The starting design was an antibody Fv set against an XRE family transcriptional regulator from bacteria, with heavy and light chain loops sharing the interface.

Target: MLDNKISVYRAEKKMTQQELADAVGVSRQTILSIEKNRYNPSLILAIKIAKAVDKPIMDVFDYKEE

Starting design: VH: QVQLQQSGAELVKPGASVKLSCKASGYTFTKYHIHWVKQRPGQGLEWIGEIDPQYGTANYNQIFEGKATLTVDKSSTTAYLQLSSLTSEDSAVYYCARVILFIPSADYWGQGTSVTVSS VL: DIVMTQSPSSLTVTAGEKVTMTCKSSQSLYLSELKFSLVTWYQQIPGQPPKLLIYWDSKRHSGVPDRFTGSGSGTDFTLTISSVQAEDLAVYYCQNVFEYPPTFGVGTKLELK

Structure prediction before any mutation:
Amino acid sequence: MLDNKISVYRAEKKMTQQELADAVGVSRQTILSIEKNRYNPSLILAIKIAKAVDKPIMDVFDYKEE
Amino acid sequence: QVQLQQSGAELVKPGASVKLSCKASGYTFTKYHIHWVKQRPGQGLEWIGEIDPQYGTANYNQIFEGKATLTVDKSSTTAYLQLSSLTSEDSAVYYCARVILFIPSADYWGQGTSVTVSS
Amino acid sequence: DIVMTQSPSSLTVTAGEKVTMTCKSSQSLYLSELKFSLVTWYQQIPGQPPKLLIYWDSKRHSGVPDRFTGSGSGTDFTLTISSVQAEDLAVYYCQNVFEYPPTFGVGTKLELK
């Protein structure tokens, strides 16, 4: 199970979903899907997202085995 | 319960094609990639490629480009591996596996499908 | 492509012995953002599909006995079984998951006397 706090940290930086999408090279729809737990990012994309919101990757994403 | 149920053994002639299936159940099909892995008798594992079931996009090991085609059917939660222009080198067990992208590692594997190419 | 070199090719041991097998990658698999190397270990019991043992060089997958320990960093990785059981008879594969293609080593076969 992979949870995330992207929306929280994105809002702290006053970024829109479109602005985050542009920063990491994906569509806004992809960011929305990840935020809603409808799509799991690759590790590389997760790293880019964490850097874009200036947080360590393990603060942004929480992986727990099921 | 997560399960990947693969199609039955295939005995095929050189030059033919075969399409193997991998039926996924017990989880949200579009949240995980499917990897395909080849294992020739008495030999190691060889990564064929992966497919993203959400978008149907595949990524291949270059040595299998032109040999392997990966597809999915979201409505039946089934992944497919098609092998074309079969030769004896294609005789192997073929596995599908569910991959946790964030890790990334294959946490569940199908039972394998044996393909035997005989003249 | 990243080459994963496993050694030895086979081991024959007595039940209860400690065994160590190695995996070397042709380049570093260390990811500083994660603070782990992206190497995975699988166990394949004869006649069965591979089974996930270790991810992120040392993290034990759920249900894997604690006698299995992954260690190492960068290019040099080890899998240790502290006290071999009969059920551990298998081939063990390491896999690069750092970059495409995610290549496997050729495996180390573990046999009991």
């Amino acid at each position: 199970m992979l949870d995330n706090k992207i929306s929280v940290y994105r809002a702290e930086k006053k970024m829109t979903q479109q602005e985050l999408a542009d920063a990491v090279g994906v569509s806004r729809q992809t960011i929305l899907s990840i935020e809603k737990n409808r799509y799991n990012p690759s590790l590389i994309l997760a790293i880019k997202i964490a850097k874009a919101v200036d947080k360590p990757i393990m603060d942004v994403f929480d992986y727990k085995e099921e | 319960q997560v399960q990947l149920q693969q199609s039955g053994a295939e005995l095929v002639k050189p030059g033919a094609s075969v399409k193997l299936s991998c039926k996924a159940s017990g989880y949200t099909f579009t949240k995980y990639h499917i990897h395909w892995v080849k294992q020739r008798p008495g030999q190691g594992l060889e990564w064929i490629g992966e497919i993203d079931p959400q978008y149907g996009t595949a990524n291949y090991n270059q040595i299998f480009e032109g040999k392997a085609t990966l597809t999915v059917d979201k409505s039946s939660t089934t992944a497919y591996l098609q092998l074309s222009s079969l030769t004896s080198e294609d005789s192997a067990v073929y596995y599908c596996a569910r991959v946790i992208l964030f890790i990334p590692s294959a946490d569940y594997w199908g039972q394998g499908t044996s393909v035997t190419v005989s003249s | 492509d990243i080459v994963m070199t496993q050694s030895p090719s086979s081991l024959t041991v007595t039940a209860g012995e400690k065994v160590t097998m190695t995996c070397k990658s042709s380049q570093s698999l260390y990811l500083s953002e994660l603070k782990f190397s992206l190497v995975t270990w699988y166990q394949q019991i004869p006649g069965q599909p591979p089974k996930l043992l270790i991810y992120w060089d040392s993290k034990r997958h759920s249900g894997v006995p604690d006698r299995f320990t992954g260690s190492g960093s960068g290019t040099d990785f080890t899998l240790t079984i502290s006290s071999v059981q009969a059920e551990d008879l298998a081939v063990y594969y390491c896999q690069n998951v750092f970059e495409y293609p995610p290549t496997f080593g050729v495996g180390t076969k573990l046999e009991l006397k």

Binder residues carry H: or L: for the heavy or light chain and are numbered sequentially along each chain, not by an antibody scheme. Residues without a prefix belong to the target.

CDR-H3 placed H:F102 among the target's L2, L43, A46, I57, M58, F61 and Y63, while CDR-H2 gathered around the loop residue Y39. CDR-L1 covered the helical residues L43, I47 and M58 and formed a salt bridge with K51. CDR-L2 and a neighbouring framework tyrosine hydrogen-bonded to E65.

All structures and outcomes here were computed, and none came from an experiment. Each candidate was built on and compared with the reference, the best design up to that point. Substitutions came in pairs, so neither partner's effect was isolated.

## Candidate 1

H:Q54F in CDR-H2 was combined with L:H61Y in CDR-L2, and predicted binding was greatly improved. H:F54 lay against Y39 as the glutamine had, probably offering the tyrosine ring a better, aromatic partner. L:Y61 rested on E65 in place of the histidine's hydrogen bond, and H:Y55 gained a hydrogen bond to T30. Both substitutions were carried forward in the new reference.

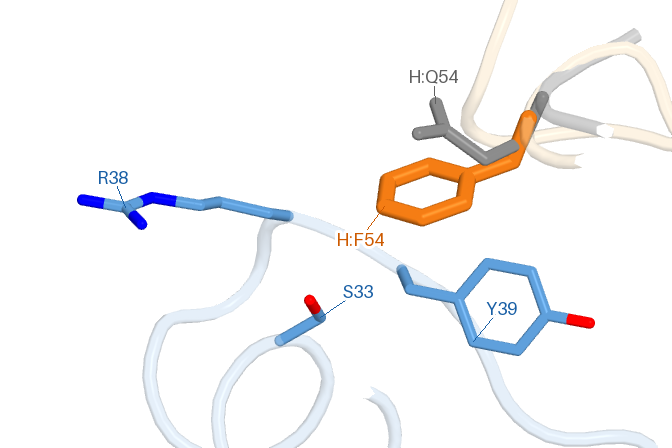
H:Q54F beside S33, R38 and Y39, with the old side chain gray, the new one orange and target residues blue. Only one of the repeated predictions is pictured each time, with dashes for its possible hydrogen bonds; a bond that most other predictions lack is treated as absent in the text.

## Candidate 2

For H:I103N in CDR-H3 with L:L34Q in CDR-L1, the predicted effect was strongly negative. The isoleucine had touched Y63 and the leucine L43. Polar amides plausibly suited these nonpolar contacts poorly, but the candidate could not be placed reliably on the target, so its own contacts remained unknown.

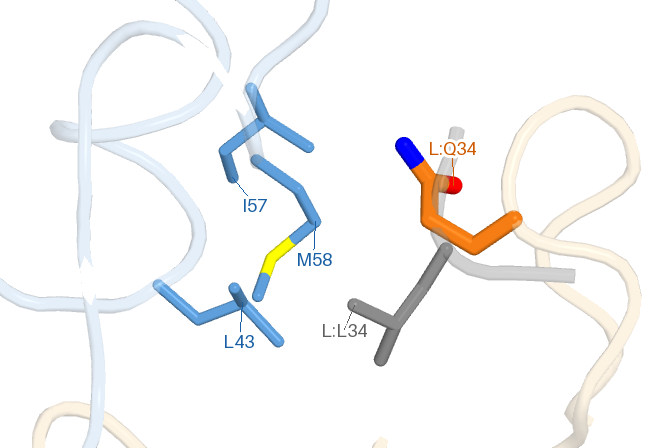
L:L34Q near L43, I57 and M58, with the candidate laid onto the reference pose.

## Candidate 3

With L:L34F and L:L38F, both in CDR-L1, the candidate was expected to be a weaker binder. Both leucines had contacted L43. The phenylalanines did too, and L:F34 also reached I47, I57 and M58. However, H:F102 and L:L31 lost L43, and H:K31 lost R38. The larger rings may have displaced their neighbours, so extra contact at one position need not improve the whole.

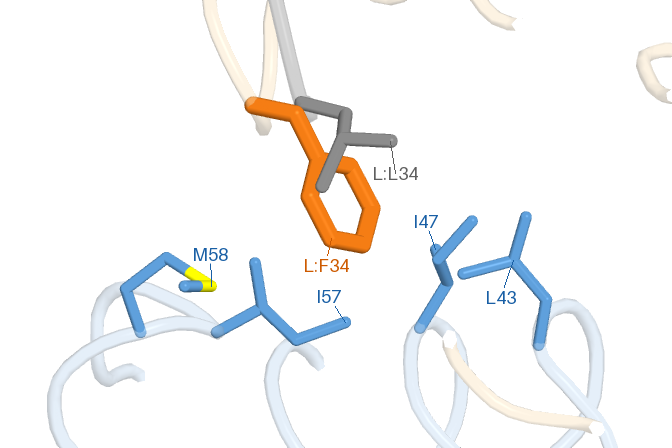
L:L34F among L43, I47, I57 and M58.

## Candidate 4

Predicted binding was reduced by H:F54H in CDR-H2 together with L:Y61D in CDR-L2. The histidine still met Y39, though with a smaller, more polar ring. The aspartate only grazed E65, where the tyrosine had rested, and like charges may have repelled. L:S62 lost its backbone hydrogen bond to E65, while H:K31 gained a hydrogen bond to N37.

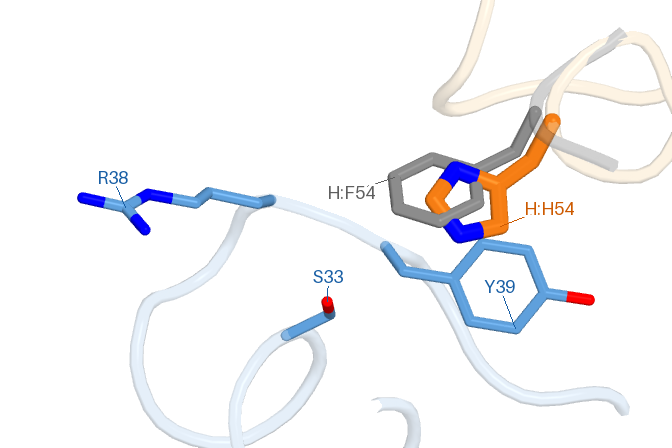
H:F54H beside S33, R38 and Y39.

## Candidate 5

H:H33F in CDR-H1 and H:Y55A in CDR-H2 had a negative predicted effect. The histidine had only brushed Y39, whereas the tyrosine had leaned on it and hydrogen-bonded to T30. Neither replacement held a consistent contact. H:D52 also lost Y39, hydrogen bond included, and H:L101 lost P41, suggesting that the residues around this target loop supported one another.

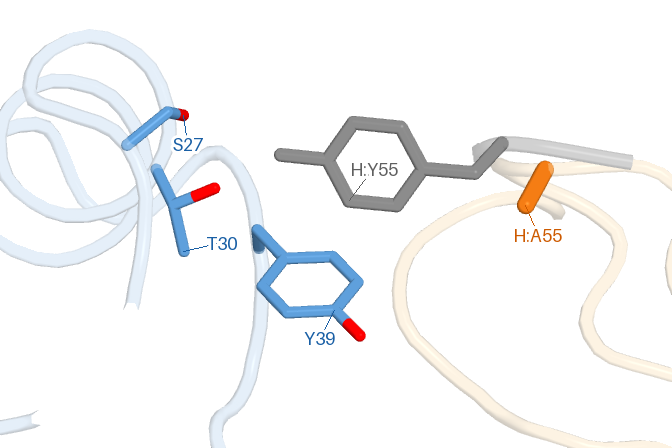
H:Y55A near S27, T30 and Y39.

## Candidate 6

L:L34R in CDR-L1 was paired with L:R60K in CDR-L2, and the result was expected to bind more weakly. L:R34 left L43 for I57 and M58, bringing a charge to a nonpolar surface. L:K60, like the arginine before it, hardly reached E65. H:R98 gained a salt bridge with E66 and H:K31 touched N37, but H:D52, H:L101 and L:E33 lost packing against Y39, P41 and K51, respectively.

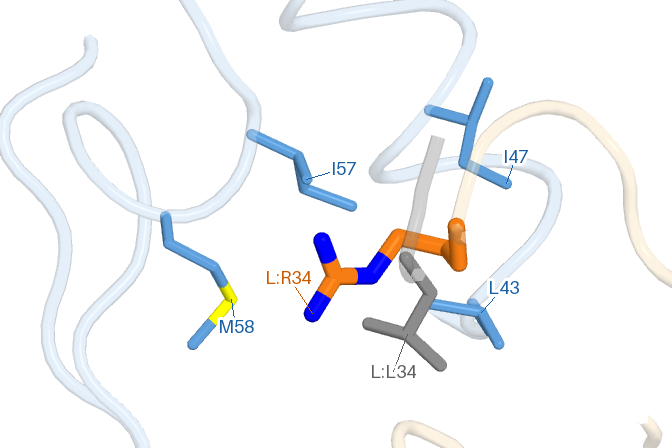
L:L34R among L43, I47, I57 and M58.

## Candidate 7

Two tyrosines became leucines, H:Y55L in CDR-H2 and L:Y61L in CDR-L2, and predicted binding was reduced. The leucines kept the contacts with Y39 and E65, respectively, but H:L55 had no hydroxyl for the hydrogen bond to T30. Losing that bond, or the broad ring faces, could account for the result.

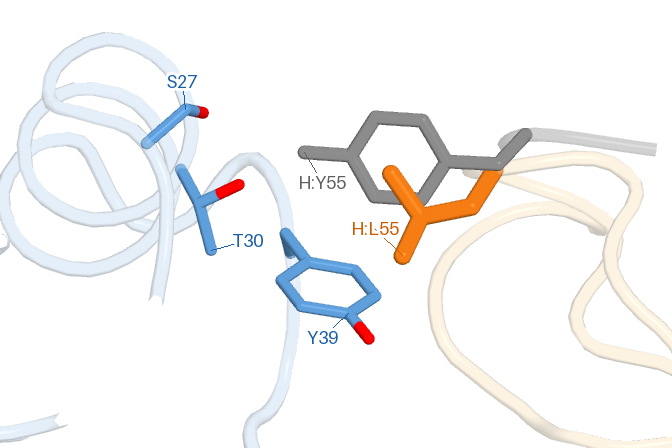
H:Y55L near S27, T30 and Y39.

## Candidate 8

The pairing of H:D52F in CDR-H2 and H:F102W in CDR-H3 was expected to make a much weaker binder. H:F52 still touched Y39 but could not replace the aspartate's hydrogen bond. H:W102 kept most of the phenylalanine's partners except M58, and L:Y61 came away from E65. The missing hydrogen bond and an oversized ring in the hydrophobic pocket were both plausible causes.

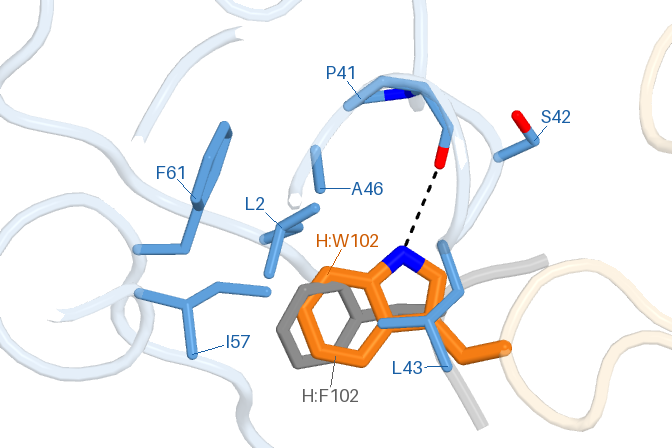
H:F102W among L2, P41, S42, L43, A46, I57 and F61.

## Candidate 9

When H:L101N in CDR-H3 accompanied L:E33W in CDR-L1, the predicted effect was negative. The asparagine traded the leucine's contacts with P41 and S42 for contact with N40, including a hydrogen bond to its backbone. The tryptophan kept I47 and reached I57, but gave up the glutamate's salt bridge with K51. H:F102 also lost M58. The new contacts apparently did not make up for these losses.

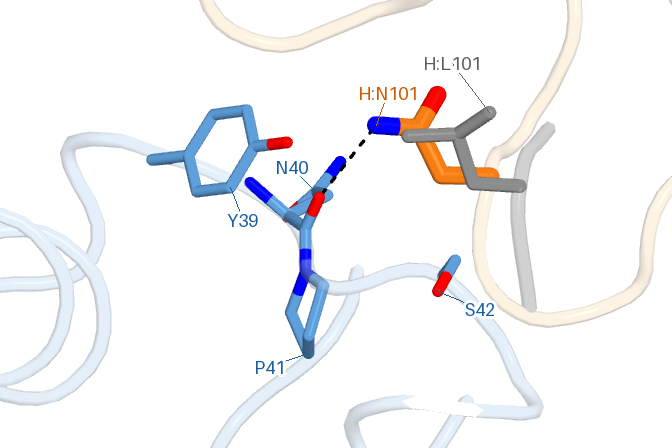
H:L101N beside Y39, N40, P41 and S42.

## Candidate 10

H:I100L and H:F102L, both in CDR-H3, reduced predicted binding. H:L100 added L2 and N40 to the isoleucine's contact with Y63. H:L102 retained L2, A46 and F61 but no longer reached L43, I57, M58 or Y63, probably leaving the pocket underfilled. The hydrogen bonds from H:D52 to Y39 and H:Y55 to T30 also disappeared, although H:K31 gained contacts with N37 and N40, and H:V2 with E66.

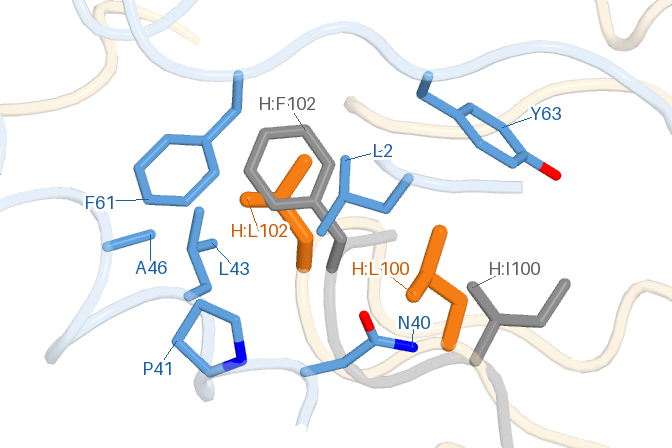
H:F102L and H:I100L among L2, N40, P41, L43, A46, F61 and Y63.

## Candidate 11

With H:F54L in CDR-H2 and L:Y55K in the light chain framework, predicted binding was sharply reduced. The leucine stayed on Y39. The lysine kept the tyrosine's contacts with Y63 and E65, turning a hydrogen bond to E65 into a salt bridge. Elsewhere, H:F102 and H:I103 lost Y63 and H:D52 lost packing on Y39, while H:K31 gained contacts along that loop. A charge pair was apparently poor compensation for two aromatic rings.

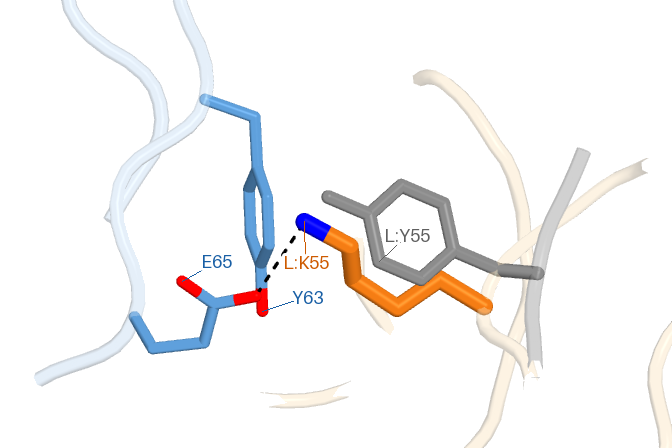
L:Y55K beside Y63 and E65, with the reference laid onto the new pose.

## Candidate 12

H:F54Q restored the original CDR-H2 residue alongside H:F102I in CDR-H3, and the predicted effect was strongly negative. The glutamine still touched Y39, without a ring to set against it. H:I102 reached only L2, A46 and F61, just as leucine had, again suggesting that a smaller aliphatic side chain could not span the pocket.

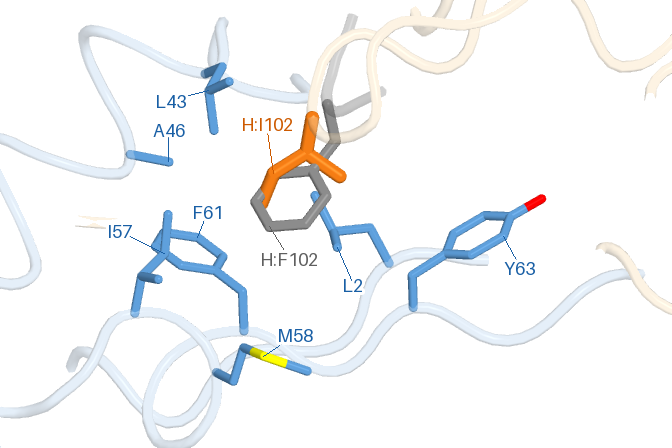
H:F102I among L2, L43, A46, I57, M58, F61 and Y63.

## Candidate 13

With H:L101A in CDR-H3 and L:F36K in CDR-L1, the candidate was expected to be a stronger binder. The alanine kept S42, gave up P41 and formed a backbone-to-backbone hydrogen bond with L43, while H:F102 formed another with P41. The smaller side chain may have let the loop settle closer. E66 gained a hydrogen bond from H:Y32 and a salt bridge from H:R98. Neither L:F36 nor L:K36 touched the target consistently, so contacts did not reveal that substitution's role. Both substitutions entered the reference.

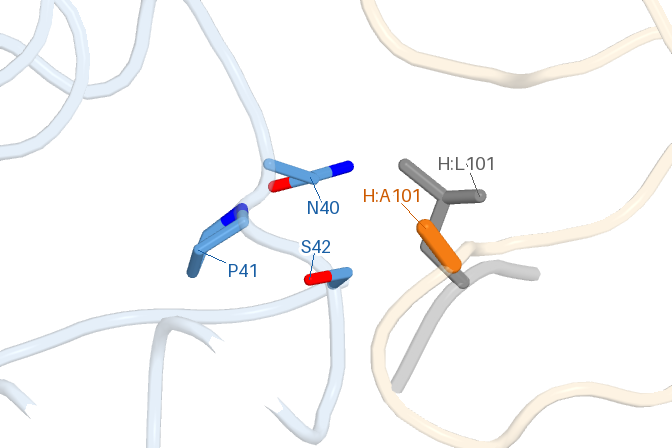
H:L101A beside N40, P41 and S42.

## Candidate 14

H:A101L and H:F102E, neighbours in CDR-H3, greatly reduced predicted binding. The Fv adopted a different pose. The restored leucine kept the contact with S42 and the backbone bond to L43, so that bond did not require alanine. The glutamate merely skimmed L43 and I44, losing the phenylalanine's pocket contacts and its backbone bond to P41. Burying a carboxylate among hydrophobic residues was probably too costly.

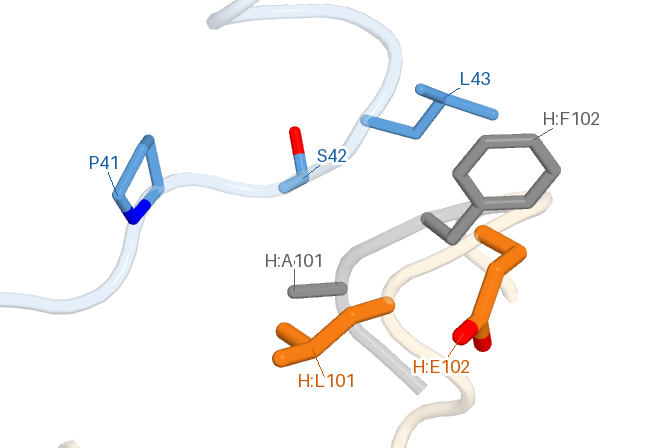
H:F102E and H:A101L near P41, S42 and L43, with the reference laid onto the new pose.

## Candidate 15

For H:Y32R in CDR-H1 with L:L31I in CDR-L1, the expectation was a far weaker binder. The arginine replaced the tyrosine's hydrogen bond to E66 with a salt bridge, and the isoleucine kept I47 but lost L43. H:A101 lost S42 and its backbone bond to L43, and H:F102 switched its backbone bond from P41 to L43. This shifted pairing of CDR-H3 may have outweighed the new charge pair.

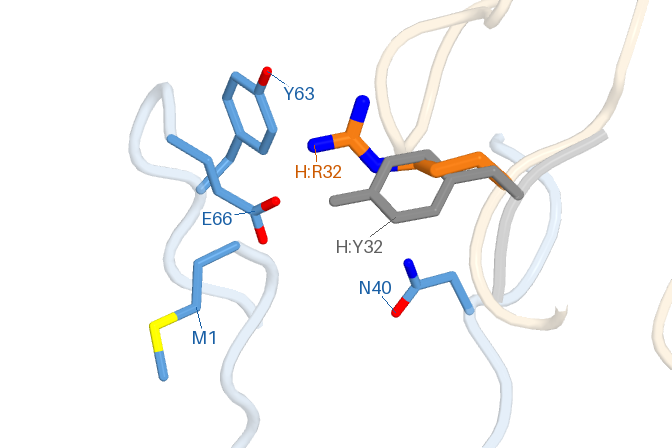
H:Y32R near M1, N40, Y63 and E66.

## What the predictions favored

Candidate 13 was the best design overall, carrying H:Q54F, H:L101A, L:F36K and L:H61Y. Its interface was modelled with confidence, and it was expected to be a much stronger binder than the starting design.

Final design: VH: QVQLQQSGAELVKPGASVKLSCKASGYTFTKYHIHWVKQRPGQGLEWIGEIDPFYGTANYNQIFEGKATLTVDKSSTTAYLQLSSLTSEDSAVYYCARVIAFIPSADYWGQGTSVTVSS VL: DIVMTQSPSSLTVTAGEKVTMTCKSSQSLYLSELKKSLVTWYQQIPGQPPKLLIYWDSKRYSGVPDRFTGSGSGTDFTLTISSVQAEDLAVYYCQNVFEYPPTFGVGTKLELK

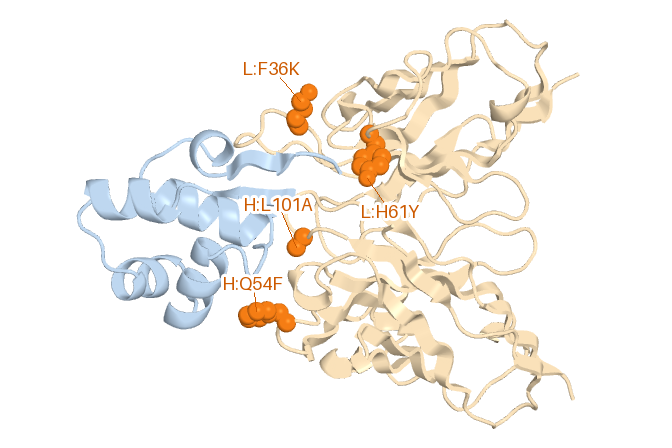
The final complex, with the target pale blue, the binder pale orange and side chains that differ from the start as orange spheres.

Within the limits of paired substitutions, the predictions favored phenylalanine at H:102 for the pocket formed by L2, L43, A46, I57, M58, F61 and Y63. Every candidate with a larger, smaller or charged residue there fared worse. Beside it, they favored a small H:A101, with the CDR-H3 backbone bonded to P41 and L43.

Around Y39, they favored the rings of H:F54 and H:Y55, with hydrogen bonds from H:D52 to Y39 and from H:Y55 to T30. The surface around L43 suited leucines at L:31, L:34 and L:38, flanked by the salt bridge from L:E33 to K51. The acidic tail suited L:Y55 and L:Y61 at E65, and H:Y32 and H:R98 at E66.

The predictions argued against polar or bulky residues on the L43 surface, an acid facing E65, and trading a well-placed tyrosine for a salt bridge.